# Fitting a nanobody to the helices of a KEOPS subunit

An isoleucine juts from a helix of our target, a subunit of the archaeal KEOPS complex, and the starting nanobody gathers hydrophobic side chains around it. Every structure and binding outcome here is computed rather than measured.

Target: MRIRCELILDFKDEKQAKDVYQAVNLDDKGFIESHVEGNKIIAYVESKTIPSLLHTLDDYLACLSIAEKISGGED

Starting nanobody: QVQLVESGGGLVQAGGSLRLSCAASGYISSSYSFGWFRQAPGKEREGVAAMLSRYDATLYADSVKGRFTISRDKGKNTVYLQMDSLKPEDTATYYCAAVRGLRVGSLEYHWGQGTQVTVSS

Modelled complex:
């Protein structure tokens, strides 16, 4: 089985998207390839199994959550 | 079951330094990211710094970048916030937070009780 997933993440503005991207984008260890387009992060996740995909997404989304709170400033 | 206790707050003159500690107890795993948040009276709580579970990457609010440093000890049971070049506008209650994903669309946040930092001019 080969699973490919695309995430489109909309941020308040381009600065927030870039700040979050720089924090979560780590080339050497990623199962995730991503880039910034305007106020968005486009992320591609590839996995051979559903459990591995879910673990990768859970970890990535938790990191994005706290990174957004730090870069967004309010609330 | 994670419990967070902040310490190290106090009164300091502008330009001074403080080091906050966040002692984590309970089931701590490598899947937790840690953050520092602060809230001044009459204001909404704002993010200050985070150390992400992915590769211990760090991120800072613009208002503190270059002045504050988040770190953790090798045992990973204590997270620190080194605060240098403190300003009166840094006066707030500082909270430690821990977060991990439970499953897609579900997050587990844990918050400490807070420690007061007061910076006098």
């Amino acid at each position: 089985m080969r699973i490919r997933c695309e995430l489109i993440l909309d941020f308040k503005d381009e600065k927030q998207a870039k700040d979050v991207y720089q924090a979560v984008n780590l080339d050497d260890k990623g199962f995730i390839e991503s880039h910034v387009e305007g106020n968005k992060i486009i992320a591609y996740v590839e996995s051979k199994t559903i459990p591995s995909l879910l673990h990768t997404l859970d970890d990535y989304l938790a990191c994005l959550s706290i990174a957004e709170k730090i870069s967004g400033g309010e609330d | 079951q994670v419990q967070l206790v902040e310490s190290g707050g106090g009164l300091v003159q502008a330009g001074g330094s403080l080091r906050l500690s966040c002692a984590a107890s309970g089931y701590i795993s490598s899947s937790y990211s840690f953050g520092w948040f602060r809230q001044a009276p009459g204001k909404e709580r704002e993010g200050v710094a985070a150390m992400l579970s992915r590769y211990d990457a760090t991120l800072y609010a613009d208002s503190v970048k270059g002045r504050f440093t988040i770190s953790r000890d090798k045992g990973k049971n204590t997270v620190y916030l080194q605060m240098d070049s403190l300003k009166p506008e840094d006066t707030a209650t500082y909270y430690c937070a821990a977060v991990r994903g439970l499953r897609v669309g579900s997050l587990e946040y844990h918050w400490g009780q807070g420690t007061q930092v007061t910076v006098s001019s």

Numbering runs sequentially along each chain, without an antibody scheme. The isoleucine is target I66, met by the binder's framework F37, CDR2 A50 and CDR3 V99. CDR2 also reaches target A23 and L26, while CDR3 extends to target D58. Each variant mutates the template, meaning the best binder so far, and is compared with it.

## CDR2 and the helical face

Q: What does S53A/Y55N/L102S/Y109R do?

A: It ranks worse. No reliable pose emerges, so its contacts are unknown. Losing the tyrosines may matter: binder Y55 rests against target L26 and K29 in the template, and Y109 engages target S65 and K69.

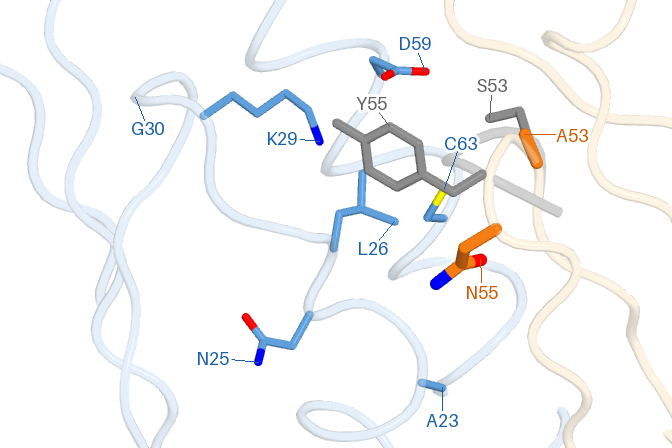
Y55N and S53A near target A23, L26, K29 and C63, with old side chains gray, new ones orange and target residues blue. These views use one predicted model apiece and draw its polar contacts as dashes; only those that persist from model to model count as bonds in the text.

Q: How does L52R/A57S/L107F/Y109L fare?

A: This variant ranks far worse and cannot be placed with confidence. Binder L52 ordinarily lies against target A23 and C63, a nonpolar spot that may tolerate arginine poorly, though the other mutations could contribute.

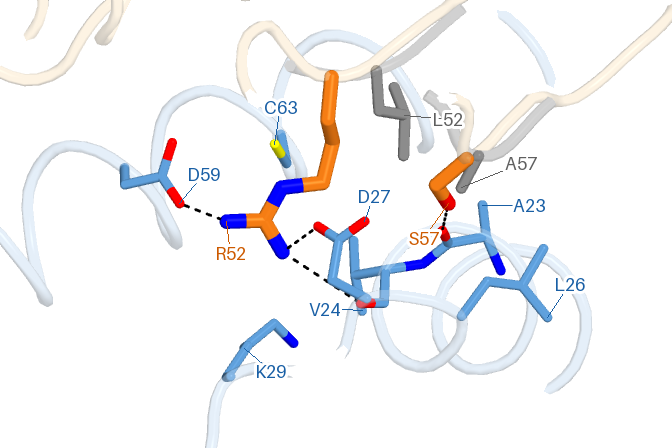
L52R and A57S beside target A23, V24, L26 and C63.

Q: What about L59M/R103G?

A: The pair ranks better and becomes the template. Binder M59 keeps leucine's contacts with target A23, A67 and I70, and its longer, flexible chain also reaches D19, V20 and S71. Binder R103 only grazes target D58, whereas glycine forms a backbone hydrogen bond to it. Either gain could explain the result.

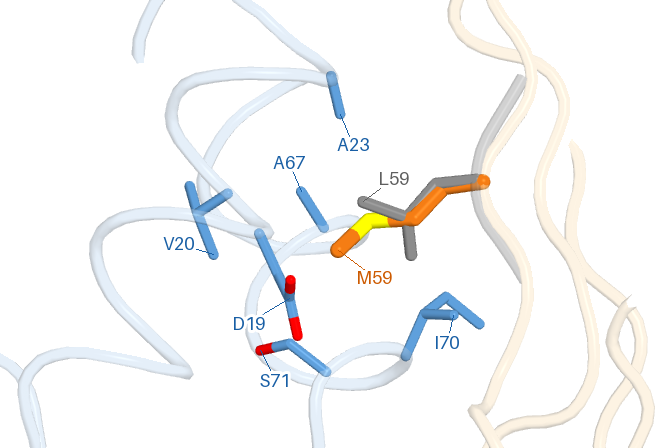
L59M among target D19, V20, A23, A67, I70 and S71.

Q: Where does R54N/Y109Q land?

A: It ranks worse than the new template. Binder position 54 still touches target C63, but Q109 loses the tyrosine's hydrogen bond to target S65 and its packing against K69. That loss seems the likelier cause.

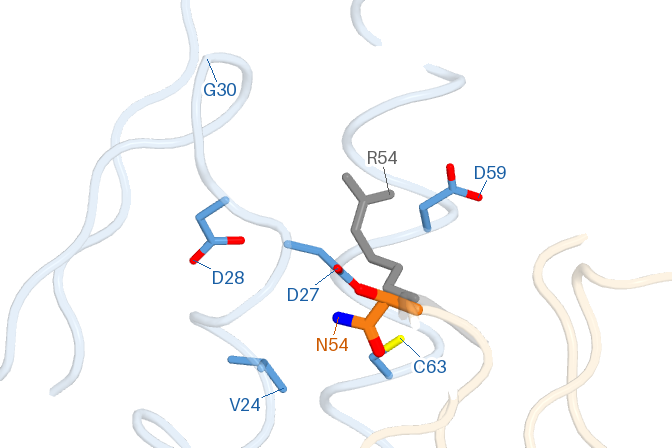
R54N near target D28, D59 and C63.

Q: What happens with S53P/M59L?

A: The result ranks worse. Returning to leucine gives up target D19, V20 and S71, which fits a preference for methionine's reach. Proline also loses serine's faint contact with target C63 and may constrain CDR2.

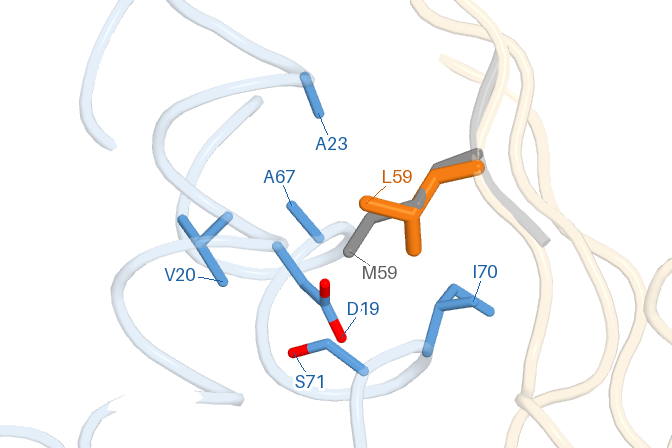
M59L facing target D19, V20, A23, A67, I70 and S71.

## The acidic edges and the nonpolar center

Q: How does S30D/S33N/A57S/L107I compare?

A: It ranks better, and all four mutations carry forward. Binder S57 trades alanine's packing against target L26 for a hydrogen bond to the A23 backbone. Binder position 107 shifts from target A62 to L61, a larger hydrophobic partner. In the binder's CDR1, N33 touches lightly and D30 makes no lasting contact. The unmutated binder Y55 also gains a hydrogen bond to target D28, so the credit is hard to assign.

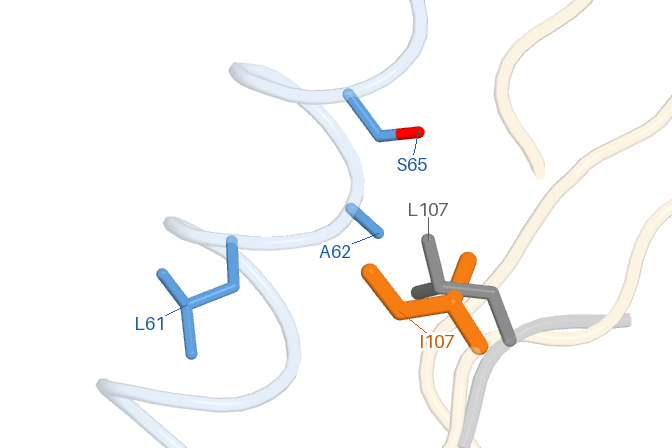
L107I beside target L61, A62 and S65.

Q: What comes of Y55R/G103R?

A: Together they rank worse. Binder R55 forms a salt bridge with target D59 but abandons tyrosine's contacts with L26, D28 and Y60. Binder R103 loses glycine's hydrogen bond to target D58, although binder G105 picks one up. The new interactions apparently fail to repay the losses.

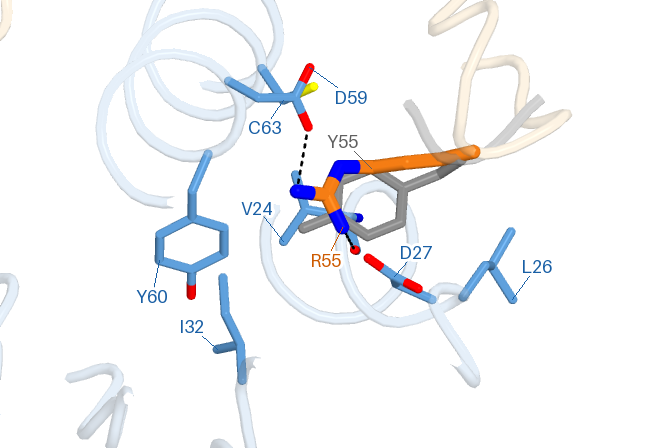
Y55R among target V24, L26, D59, Y60 and C63.

Q: And G35N/L52F?

A: This pair ranks worse. Both larger side chains now press against target I66, while binder F37 and A50 lose contact with it. The added bulk seems to displace existing packing.

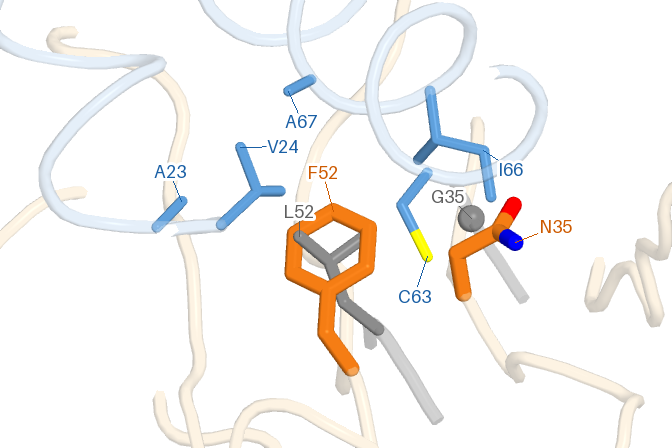
L52F and G35N near target A23, C63, I66 and A67.

## CDR3 and its neighbors

Q: What is the effect of L52N/R100Y/V104R/Y109L?

A: The design ranks far worse, with no dependable pose. It makes two hydrophobic binder positions polar or charged and removes the tyrosine that hydrogen-bonds to target S65 and the I66 backbone. Any of these could be costly.

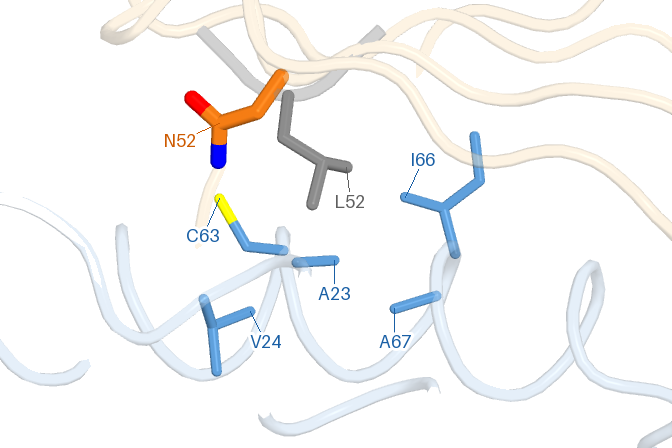
L52N, laid onto the earlier design's pose, near target A23, C63 and I66.

Q: How does R100F/G101R/G103L/Y109I turn out?

A: It ranks far worse, even though binder R101 gains a salt bridge with target D58 and a hydrogen bond to H55. Binder L103 loses the backbone bond to target D58, and I109 still touches target K69 but lacks tyrosine's hydrogen bonds. Again, a new charge pair appears insufficient.

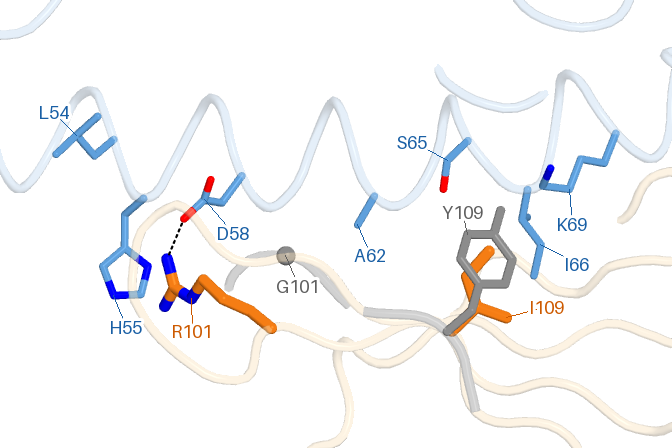
G101R and Y109I along target H55, D58, S65, I66 and K69.

Q: What does G103D/Y109R bring?

A: A design that ranks worse. Binder D103 keeps the backbone hydrogen bond but sets a negative charge beside target D58, probably repelling it. Binder R109 merely brushes target S65, giving up the tyrosine's bonds and packing.

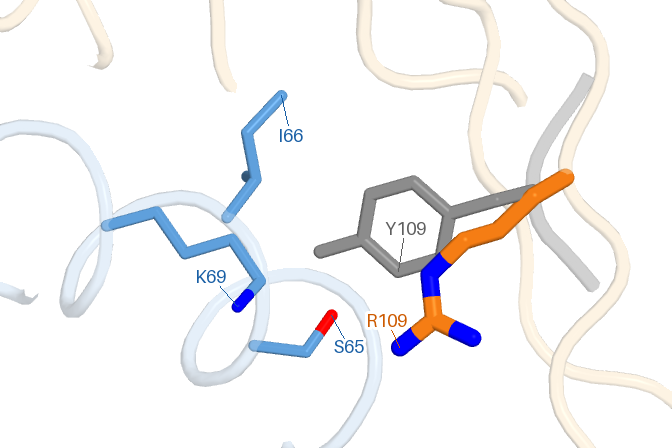
Y109R beside target S65, I66 and K69.

Q: How about F34A/S57I/M59L/G101K?

A: This combination ranks far worse, and its pose is too uncertain to interpret. It removes the binder's S57 hydroxyl and shortens position 59. Binder F34 hardly meets the target, so any cost of alanine there may lie in the nanobody's own fold.

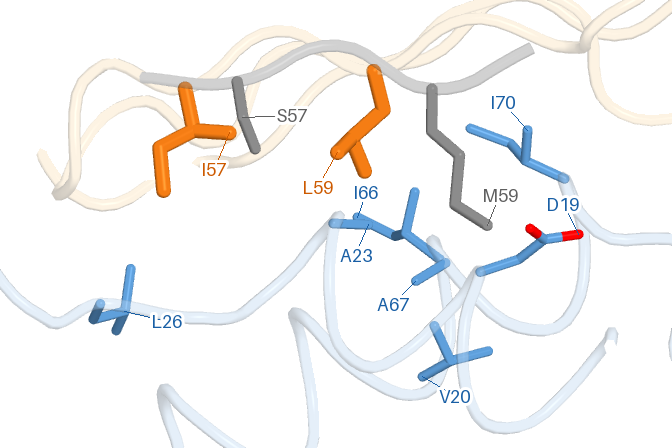
M59L and S57I near target D19, A23, L26 and I70.

Q: Where does S31N/G101F/L102F/Y109L stand?

A: Against the template it ranks far worse. Without a trustworthy pose, we can only suspect the loss of binder Y109's hydrogen bonds, or crowding by the new rings near target D58.

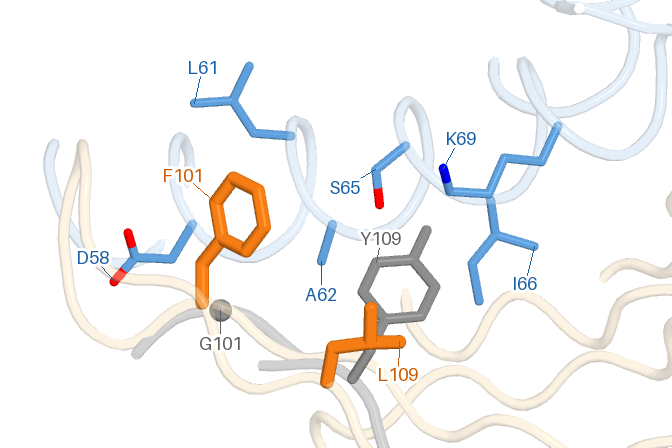
G101F and Y109L along target D58, A62, S65 and K69.

## Around the central isoleucine

Q: What follows from F34Y/T58P/R100K/L102F?

A: The variant ranks better and takes over as template. The mutated residues' contacts do not explain why: binder P58 has no stable contact, and the others still only skim target I66, A62 and D58. Binder N33 settles against target C63 and I66, while S57 loses its bond to target A23. The benefit may be indirect, through loop shape.

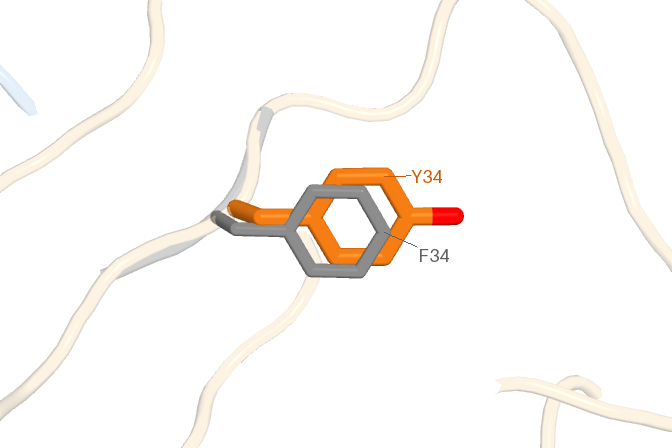
F34Y, with no target residue close enough to draw.

Q: How does Y34R/L52Y do?

A: It ranks far worse. Binder Y52 adds packing against target C63 and I66 and hydrogen bonds to the target backbone, but binder F37 and A50 lose I66, as they do with phenylalanine at 52. A ring here may be too large. Binder R34 loses its slight target contact and could also disturb the fold.

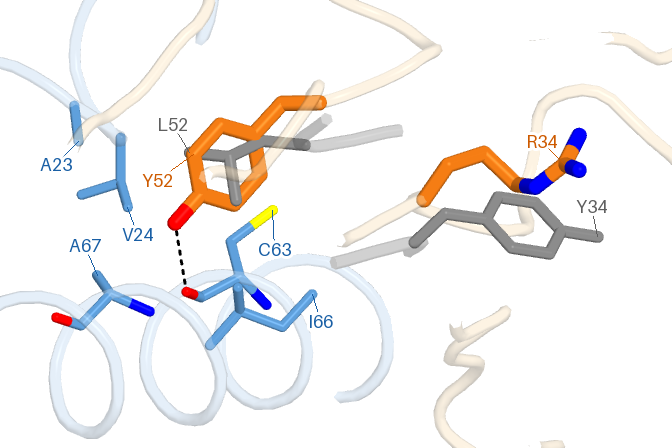
L52Y and Y34R with target A23, C63, I66 and A67.

Q: What about Y34F/S53T/M59L/V99T?

A: These mutations rank far worse together. Binder L59 loses target S71, T99 puts a polar group near target I66, and binder N33 stops packing there. Positions 34 and 53 have little contact either way. Such modest shifts only partly explain so large a drop.

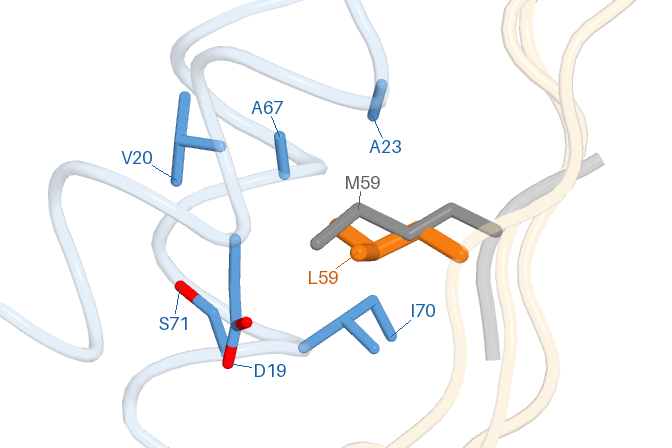
M59L among target D19, A23, A67, I70 and S71.

## What this target wants

The best design is the template produced by F34Y/T58P/R100K/L102F, which also carries L59M/R103G and S30D/S33N/A57S/L107I. It ranks far better than the start, and its predicted interface is moderately confident.

Best design: QVQLVESGGGLVQAGGSLRLSCAASGYISDSYNYGWFRQAPGKEREGVAAMLSRYDSPMYADSVKGRFTISRDKGKNTVYLQMDSLKPEDTATYYCAAVKGFGVGSIEYHWGQGTQVTVSS

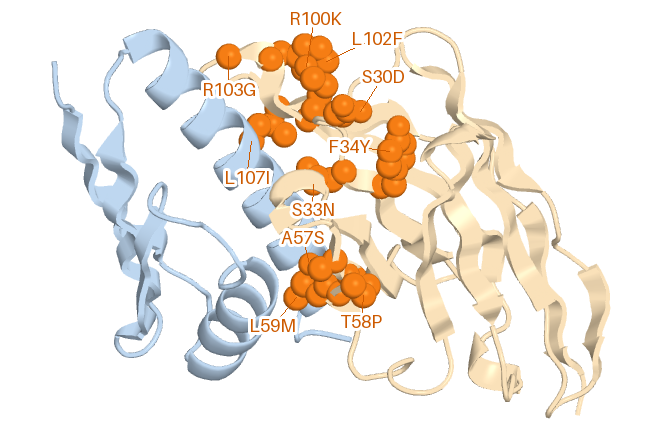
The whole complex, with the target pale blue, the binder pale orange and side chains that differ from the start as orange spheres.

No mutation is tested alone, so preferences at individual positions are inferences. The predictions favor a hydrophobic cover over target I66, made by binder F37, A50 and V99, with N33 alongside. They favor a medium-sized nonpolar residue at binder 52 and a long, flexible methionine at 59. Aliphatic binder V104 and I107 meet target L54 and L61.

Around that center, the predictions favor tyrosines that both pack and hydrogen-bond: binder Y55 at target V24, L26 and D28, and binder Y109 at target S65, I66 and K69. Glycine suits binder 103, where the backbone bonds to target D58. Binder R54 and D62 add salt bridges to target D28 and K15.

The predictions disfavor replacing either of those tyrosines, putting rings or polar residues at binder 52, and adding bulk or charge at 103. They also caution against gaining a salt bridge or extra packing at the expense of contacts already in place.